# Minibinder variants against a Helicobacter organic solvent tolerance-like protein

The target was the organic solvent tolerance-like N-terminal domain-containing protein from Helicobacter.

Target sequence: MAGLLWSAPLKETLEVSADKFTANEKKRITIIEGNVHIKKMQDTLTANKVIIYTNAKRKPIKYEAIGAVKFHIVTQDGRQVNGHSDRLIYDAIKQEYRLLQNAVVNEVGKINSIKGEEIILSKERGYADVFGGKNKPAKFVFDMDDIQQEKQKEKQKAQKTPHSKKTHEAH

Starting binder sequence: NNTTTIIVELDEDTEEIIEELEEEAEEAGIEEDEVTIEPNVTIKVSPNGVSGTNDTKKYLKLIIQVLYLALLLLLFRPALS

The predicted pose of the binder on its target:
């Protein structure tokens, strides 16, 4: 991102605002409700409600954003991605994000988009899985030049990984 | 304005901060099963602790869950790469 030269001392911040924050220990839930706005650095998420589910040790097992979910994310390579869905679920055990119902993910400034009833984003796989619903097939729109460019980046990353171990002493 | 805001300064020690706050909440003996933050409250969380416009001790358990939410956004970022 643009701050590579001086970002080392910059502290990251998370800001969460909403009409109401409630924690219930017996139900093991925390509810953030009403005009929910979450901002972490350049990343934003808005929803009508966010629910955090925990186990008996107060560790998170699931997060859920409900109602008019919108997000804007800046990836590490500087791409901007936004999207929306009716619901978003994070499964902390599987480390998977699921966008459910009217799910759309777009790359800003390009025609690249993914649309479906369910979009699964997994850290372990590094790719998105997109599923259609009943009578609603999944849709993909990608610029062919972007697909070729992504393949070239993957090829360069693989070459750099072995060479980087040999040349990391350059500085 | 009727919104409440929780601001968290994150660094590499966020998980240690969570552990410290969990210990503080247990030591405080917070007895209520349900806690709601009053309107127009601003709470700040940093490596040095929790502060805000009012006494924040009664909100510690809720603040811990918001810190876990911060970890959610970190995980979300790598998944979109």
């Amino acid at each position: 991102m643009a701050g590579l030269l001086w970002s080392a001392p910059l502290k990251e911040t998370l800001e969460v605002s909403a009409d109401k924050f409630t924690a219930n220990e017996k139900k093991r839930i925390t509810i953030i409700e009403g005009n929910v706005h979450i901002k972490k650095m350049q990343d934003t998420l808005t929803a009508n409600k966010v629910i955090i589910y925990t186990n008996a040790k107060r560790k998170p097992i699931k997060y859920e954003a409900i109602g008019a979910v919108k997000f804007h994310i800046v990836t590490q390579d500087g791409r901007q991605v936004n999207g929306h869905s009716d619901r978003l679920i994070y499964d902390a055990i599987k480390q998977e994000y699921r966008l459910l119902q009217n799910a759309v993910v777009n790359e800003v400034g390009k025609i690249n988009s993914i649309k479906g009833e369910e979009i699964i984003l997994s850290k372990e796989r590094g790719y998105a899985d997109v599923f259609g619903g009943k009578n609603k097939p999944a849709k993909f729109v990608f610029d062919m030049d972007d697909i070729q460019q992504e393949k070239q980046k993957e090829k360069q990353k693989a070459q750099k990984t072995p060479h980087s171990k040999k040349t990391h002493e350059a500085h | 304005n009727n919104t409440t805001t929780i601001i968290v300064e994150l660094d590499e020690d966020t998980e240690e901060i969570i552990e410290e706050l969990e210990e503080e909440a247990e030591e405080a003996g917070i007895e209520e099963d349900e806690v709601t933050i009053e309107p127009n409250v601003t709470i700040k969380v940093s490596p040095n602790g929790v502060s805000g416009t009012n006494d924040t001790k009664k909100y510690l358990k809720l603040i811990i869950q918001v810190l876990y939410l911060a970890l959610l956004l970190l995980l979300f970022r790598p998944a979109l790469s």

All structures and outcomes described here were computed, and none rests on a measured affinity.

## The binder's helices and nearby loops

The binder swap L72→F was predicted to be helpful relative to the starting design. In the second helix, leucine had rested against target Y63, Y90 and Y97, with a hydrogen bond from its backbone to Y97. Phenylalanine preserved these contacts and also reached target L45, suggesting that the larger ring filled this tyrosine-lined site more completely. The mutant became the incumbent, the best design so far and the basis for further swaps.

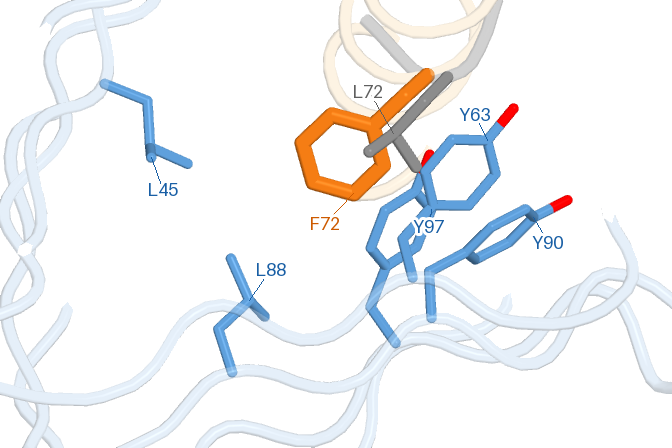
Binder L72→F is shown with the old side chain in gray, the new one in orange, and target L45, Y63, L88, Y90 and Y97 in blue. Only one of the repeated predictions is pictured each time, with dashes for its possible hydrogen bonds; a bond that most other predictions lack is treated as absent in the text.

In the binder's first helix, A25→L was predicted to be harmless, ranking about level with the incumbent. Alanine had made no consistent contact with the target, and leucine only grazed target R58. The added bulk probably lay too far out to bury much surface, and the swap was not kept.

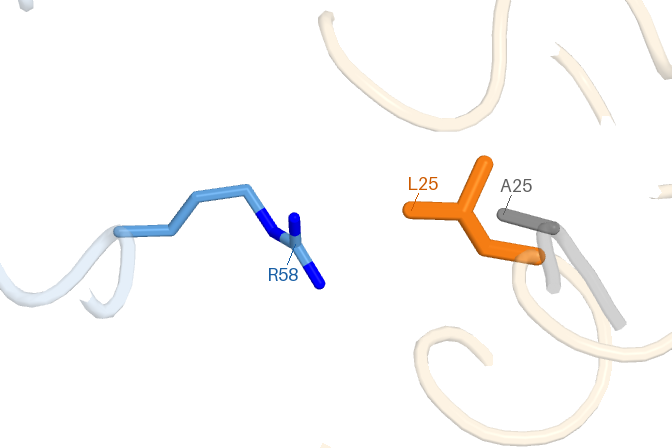
Binder A25→L is shown with target R58.

L67→A, in the second helix, also came out as harmless in the prediction. Both leucine and alanine made only marginal contact with target L14, so shortening the side chain apparently removed little from the interface. The incumbent stayed in place.

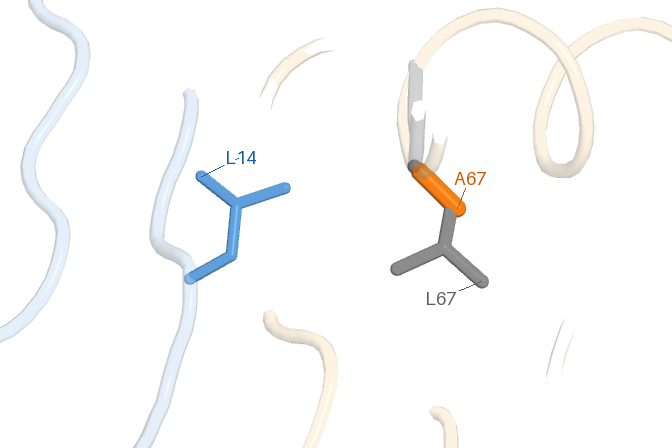
Binder L67→A is shown beside target L14.

The mutant N2→H + D33→L + L69→M + P78→Y was predicted to be very harmful. In the incumbent, binder N2 had brushed target A18 and D19, while loop residue D33 shared a backbone hydrogen bond with target E25. In the second helix, binder L69 had nestled among target V16, I38, I52 and Y63, and binder P78 lay against target K123. The mutant could not be placed reliably on the target, so its contacts offered no explanation and no single swap could be blamed. It was discarded.

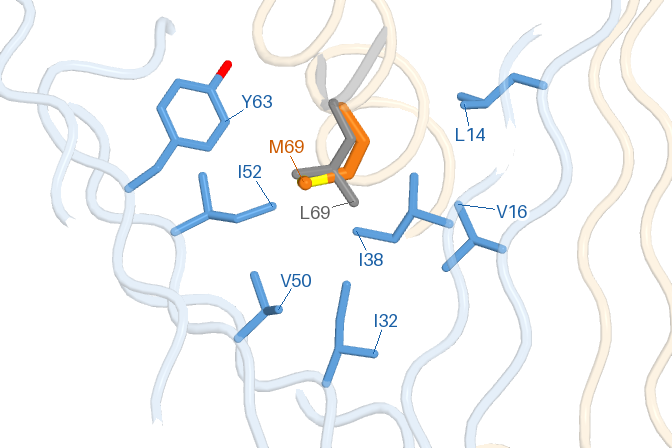
Binder L69→M is shown among target L14, V16, I32, I38, V50, I52 and Y63.

For Q65→I in the second helix, the predicted effect was neutral. Glutamine had touched target T30 and hydrogen-bonded to the backbone of target R58. Isoleucine could not make that bond but lay against target T30, I52, T54 and R58. Broader packing may have offset the lost polar contact, and the incumbent kept its glutamine.

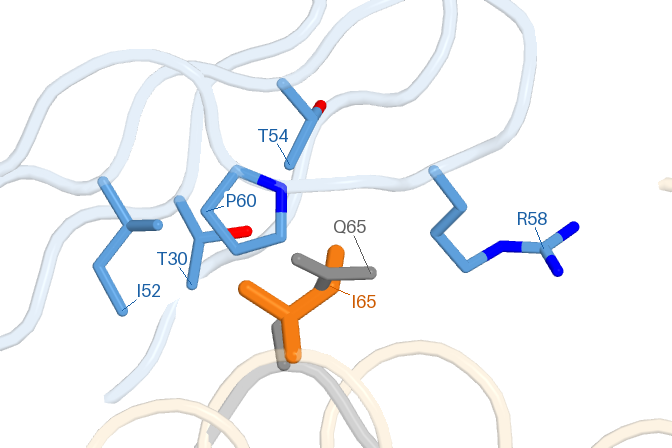
Binder Q65→I is shown with target T30, I52, T54, R58 and P60.

Near the end of the same helix, P78→E was predicted to be helpful. Proline had simply leaned on target K123, whereas glutamate formed a salt bridge with it. Charge pairing was a plausible reason for the gain, although removing a proline, which lacks the amide hydrogen used in helical hydrogen bonds, could also have contributed. The new incumbent carried both F72 and E78.

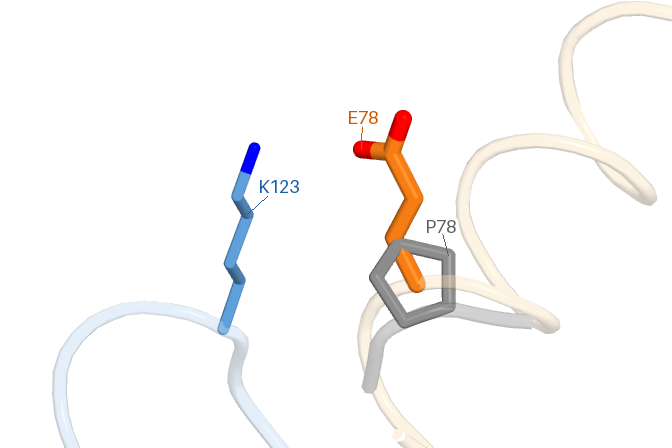
Binder P78→E is shown next to target K123.

Together, A25→L + P39→G + L62→I + L67→A were predicted to be helpful. Binder I62, in the second helix, met target F21, T22 and A23 just as leucine had. The other new residues made only glancing contacts: binder L25 with target R58, loop residue G39 with target D19, and binder A67 with target L14. Elsewhere, binder V8 regained contact with target L14 and binder E38 settled against target K20, while binder T36 lost its hydrogen bond to target T22.

These shifts did not clearly explain the gain. A25→L and L67→A had each been neutral in an earlier incumbent, and the other swaps were not tested alone, so the credit belonged to the combination. All four were carried forward.

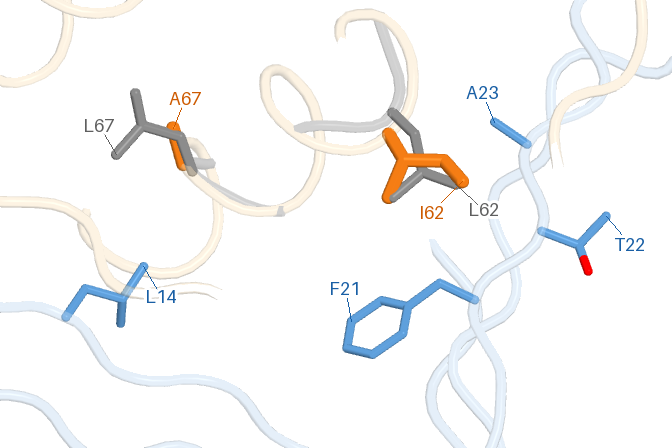
Binder L62→I and L67→A are shown with target L14, F21, T22 and A23.

## The first strand and the helical contacts

V8→I, in the binder's first strand, was predicted to be harmless. Either residue formed a backbone hydrogen bond with target L14 and rested against it. Both side chains are β-branched and suit a strand, and the extra carbon found no new partner. Valine was retained.

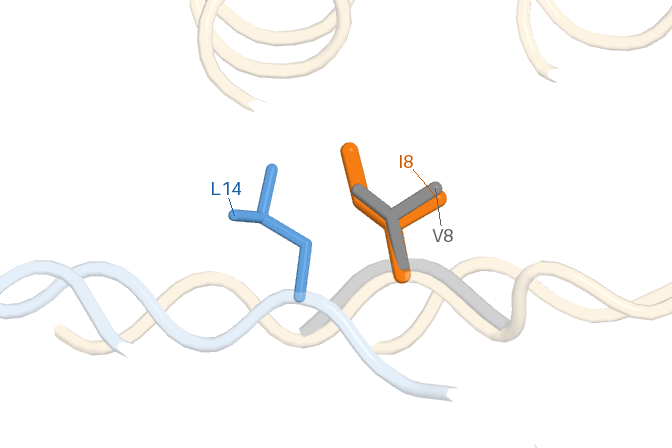
Binder V8→I is shown alongside target L14.

At the tip of the second helix, L80→D was predicted to be harmful. Leucine had fitted among target F71, I73, V81 and L121, with its backbone hydrogen-bonded to target R79. Aspartate only skimmed target I73, T75, R79 and V81, and binder F76 lost contact with target L88. A short, charged side chain probably could not cover this hydrophobic patch, and burying it would mean stripping away tightly held water. A salt bridge gained between binder R77 and target D43 did not make up the difference, and the swap was dropped.

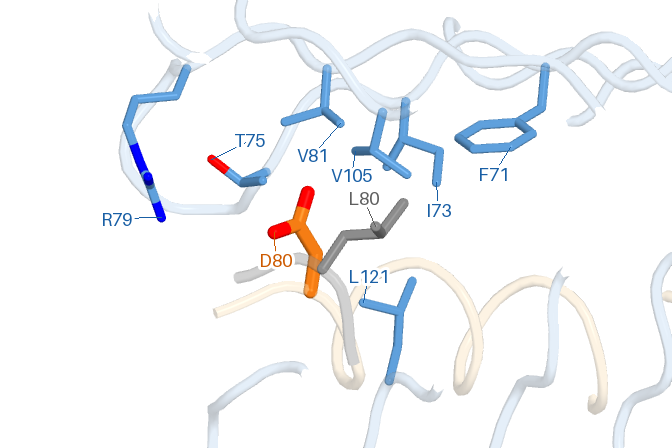
Binder L80→D is shown among target F71, I73, T75, R79, V81, V105 and L121.

The prediction for E9→D + E22→Q + Q65→K + F72→D was strongly harmful. In the first strand, the shorter D9 lost the salt bridge to target K11. In the first helix, Q22 exchanged a salt bridge with target R58 for a hydrogen bond to the backbone of target K57. Binder K65 paired with target E25 but sat near the positive charge of target R58, and binder K61 lost its own bridge to E25.

Binder D72 hydrogen-bonded to target Y63 but no longer packed against target L45 or Y97. Placing a charge in that aromatic site was a plausible cost, though its effect could not be separated from those of the other swaps. None was kept.

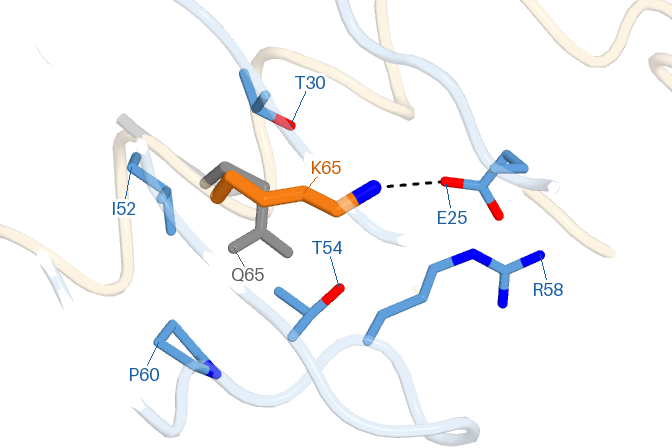
Binder Q65→K is shown with target E25, T30, I52, T54, R58 and P60.

L75→N in the second helix was predicted to be harmless, with no clear gain. Leucine had lain against target Y90 and Y97, whereas asparagine stayed against Y97 and hydrogen-bonded to Y90. Tyrosine offers both a ring and a hydroxyl group, which may explain why either kind of side chain served here. The incumbent was unchanged.

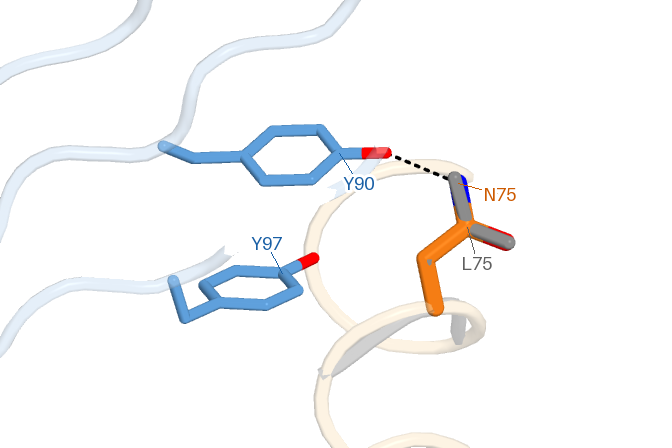
Binder L75→N is shown beside target Y90 and Y97.

The single swap T5→E, in the first strand, was predicted to be very harmful. Threonine had sat against target E15 and S17, but glutamate held no stable contact. The disruption extended along the strand, as backbone hydrogen bonds disappeared between binder T4 and target A18 and between binder I6 and target V16. Repulsion from target E15, perhaps compounded by the loss of a strand-favoring threonine, likely loosened the pairing. New contacts elsewhere, including a salt bridge from binder E38 to target K20, did not rescue the mutant, and it was set aside.

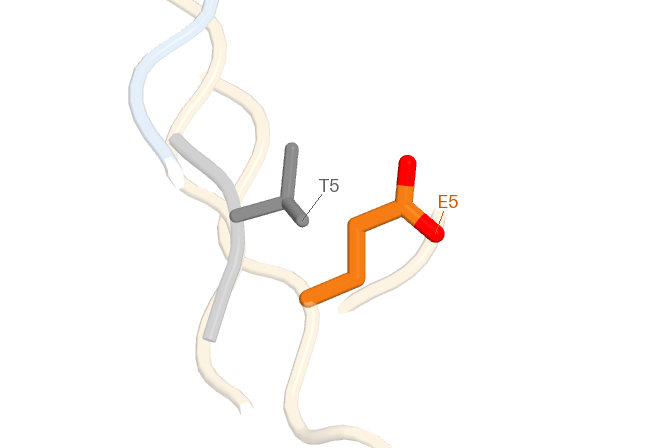
Binder T5→E is shown with the old binder laid onto the new pose and no target residue near enough to draw.

## The second helix and its surroundings

In a binder loop, D55→N had a neutral predicted effect. Neither aspartate nor asparagine made a lasting contact with the target, so removing the charge presumably mattered little to the interface. The swap was not adopted.

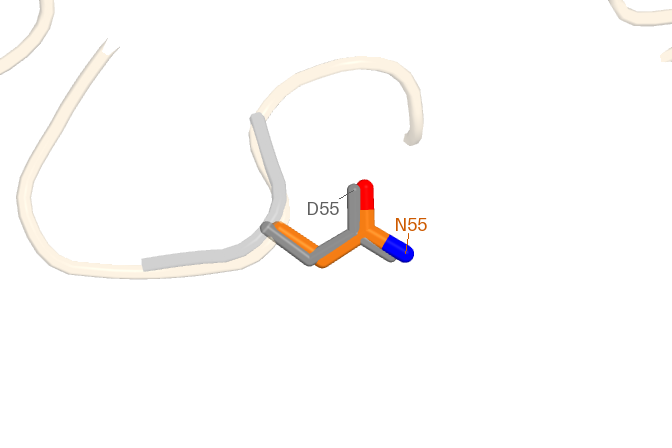
Binder D55→N is shown with no target residue close enough to include.

I62→V, in the second helix, was likewise predicted to be harmless. The smaller valine gave up contact with target T22 but still met target F21 and A23, while binder E34 gained a hydrogen bond to target N24. The remaining hydrophobic contact appeared sufficient, though it offered no advantage, and isoleucine stayed.

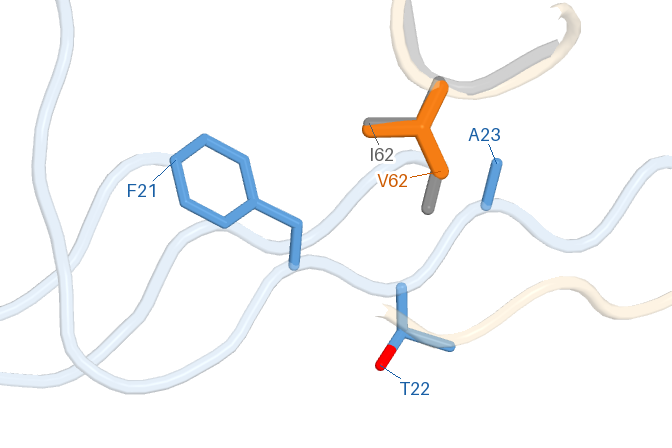
Binder I62→V is shown with target F21, T22 and A23.

Further along that helix, L69→F was predicted to be harmless and left the ranking essentially unchanged. Leucine had contacted target V16, I38, I52 and Y63. Phenylalanine lost V16, kept the others, and added target L14, I32 and V50. However, binder A70 lost contact with target L14 and K40, as did binder L75 with target Y90. The larger ring may have gained its packing at its neighbors' expense, and it was not carried forward.

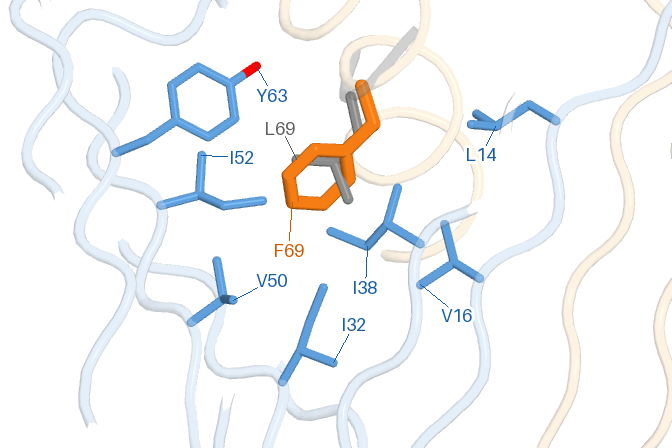
Binder L69→F is shown among target L14, V16, I32, I38, V50, I52 and Y63.

The mutant T3→F + K61→M + L73→Q + S81→N was predicted to be harmful. In the first strand, F3 lay against target S17, which threonine had only brushed, and the binder's terminal N81 gained a hydrogen bond from its backbone to target R79. In the second helix, M61 still touched target E25 but could not form lysine's salt bridge. Binder Q73 stayed against target K40 and hydrogen-bonded to the backbone of target D43, but lost leucine's contact with target I38. The lost charge pair and hydrophobic contact may have outweighed the additions, although no swap was tested separately. The incumbent was retained.

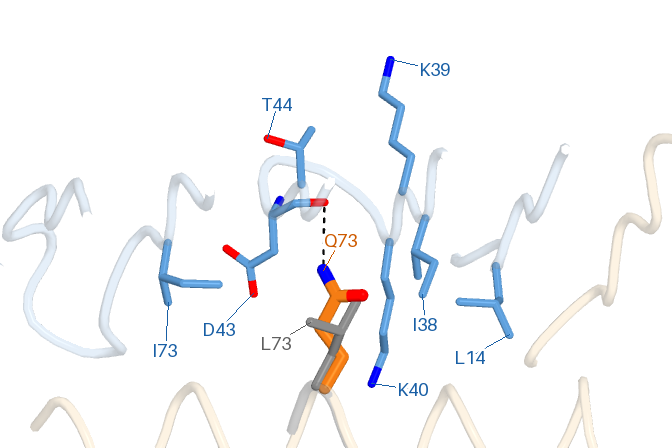
Binder L73→Q is shown with target L14, I38, K39, K40, D43, T44 and I73.

## The whole interface

The best design overall carried A25→L + P39→G + L62→I + L67→A + L72→F + P78→E. It ranked far above the starting design, and its interface was predicted with confidence.

Final binder sequence: NNTTTIIVELDEDTEEIIEELEEELEEAGIEEDEVTIEGNVTIKVSPNGVSGTNDTKKYLKIIIQVAYLALFLLLFREALS

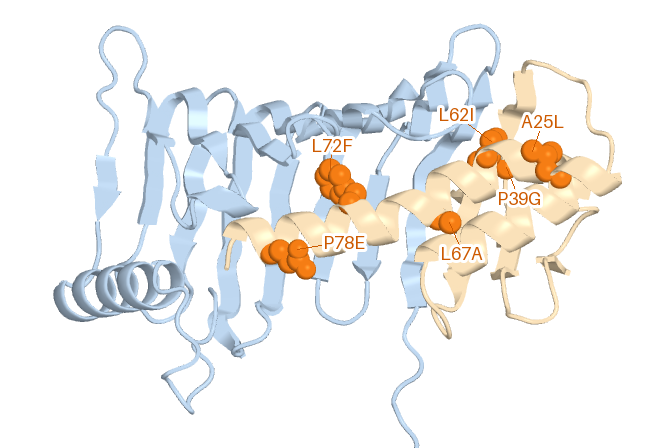
The final complex is shown with the target in pale blue, the binder in pale orange, and the side chains that differ from the start as orange spheres.

The predictions favored a binder that combined strand pairing with a largely hydrophobic helical face. Binder T4, I6, V8 and L10 made backbone hydrogen bonds with target A18, V16, L14 and E12, while binder D33, V35 and I37 did so with target E25, A23 and F21. Within the binder's first strand, position 8 accepted valine or isoleucine, and position 5 strongly preferred threonine to glutamate.

On the binder's second helix, the favored residues were an aromatic ring at position 72, among the target's tyrosines, a hydrophobic side chain at 80, and glutamate at 78, opposite target K123. Binder F76 also lay against the target's hydrophobic surface, although it was never varied. Other binder positions allowed more latitude: isoleucine or valine at 62, glutamine or isoleucine at 65, leucine or phenylalanine at 69, and leucine or asparagine at 75. Extra bulk alone did not ensure a better prediction.

The predictions most clearly argued against acidic residues at binder position 5, beside target E15, and at position 80, in the hydrophobic patch. Less certainly, because the evidence came from combined swaps, they favored keeping binder positions 72 and 73 nonpolar and preserving the salt bridges from binder E9, E22 and K61 to target K11, R58 and E25, respectively.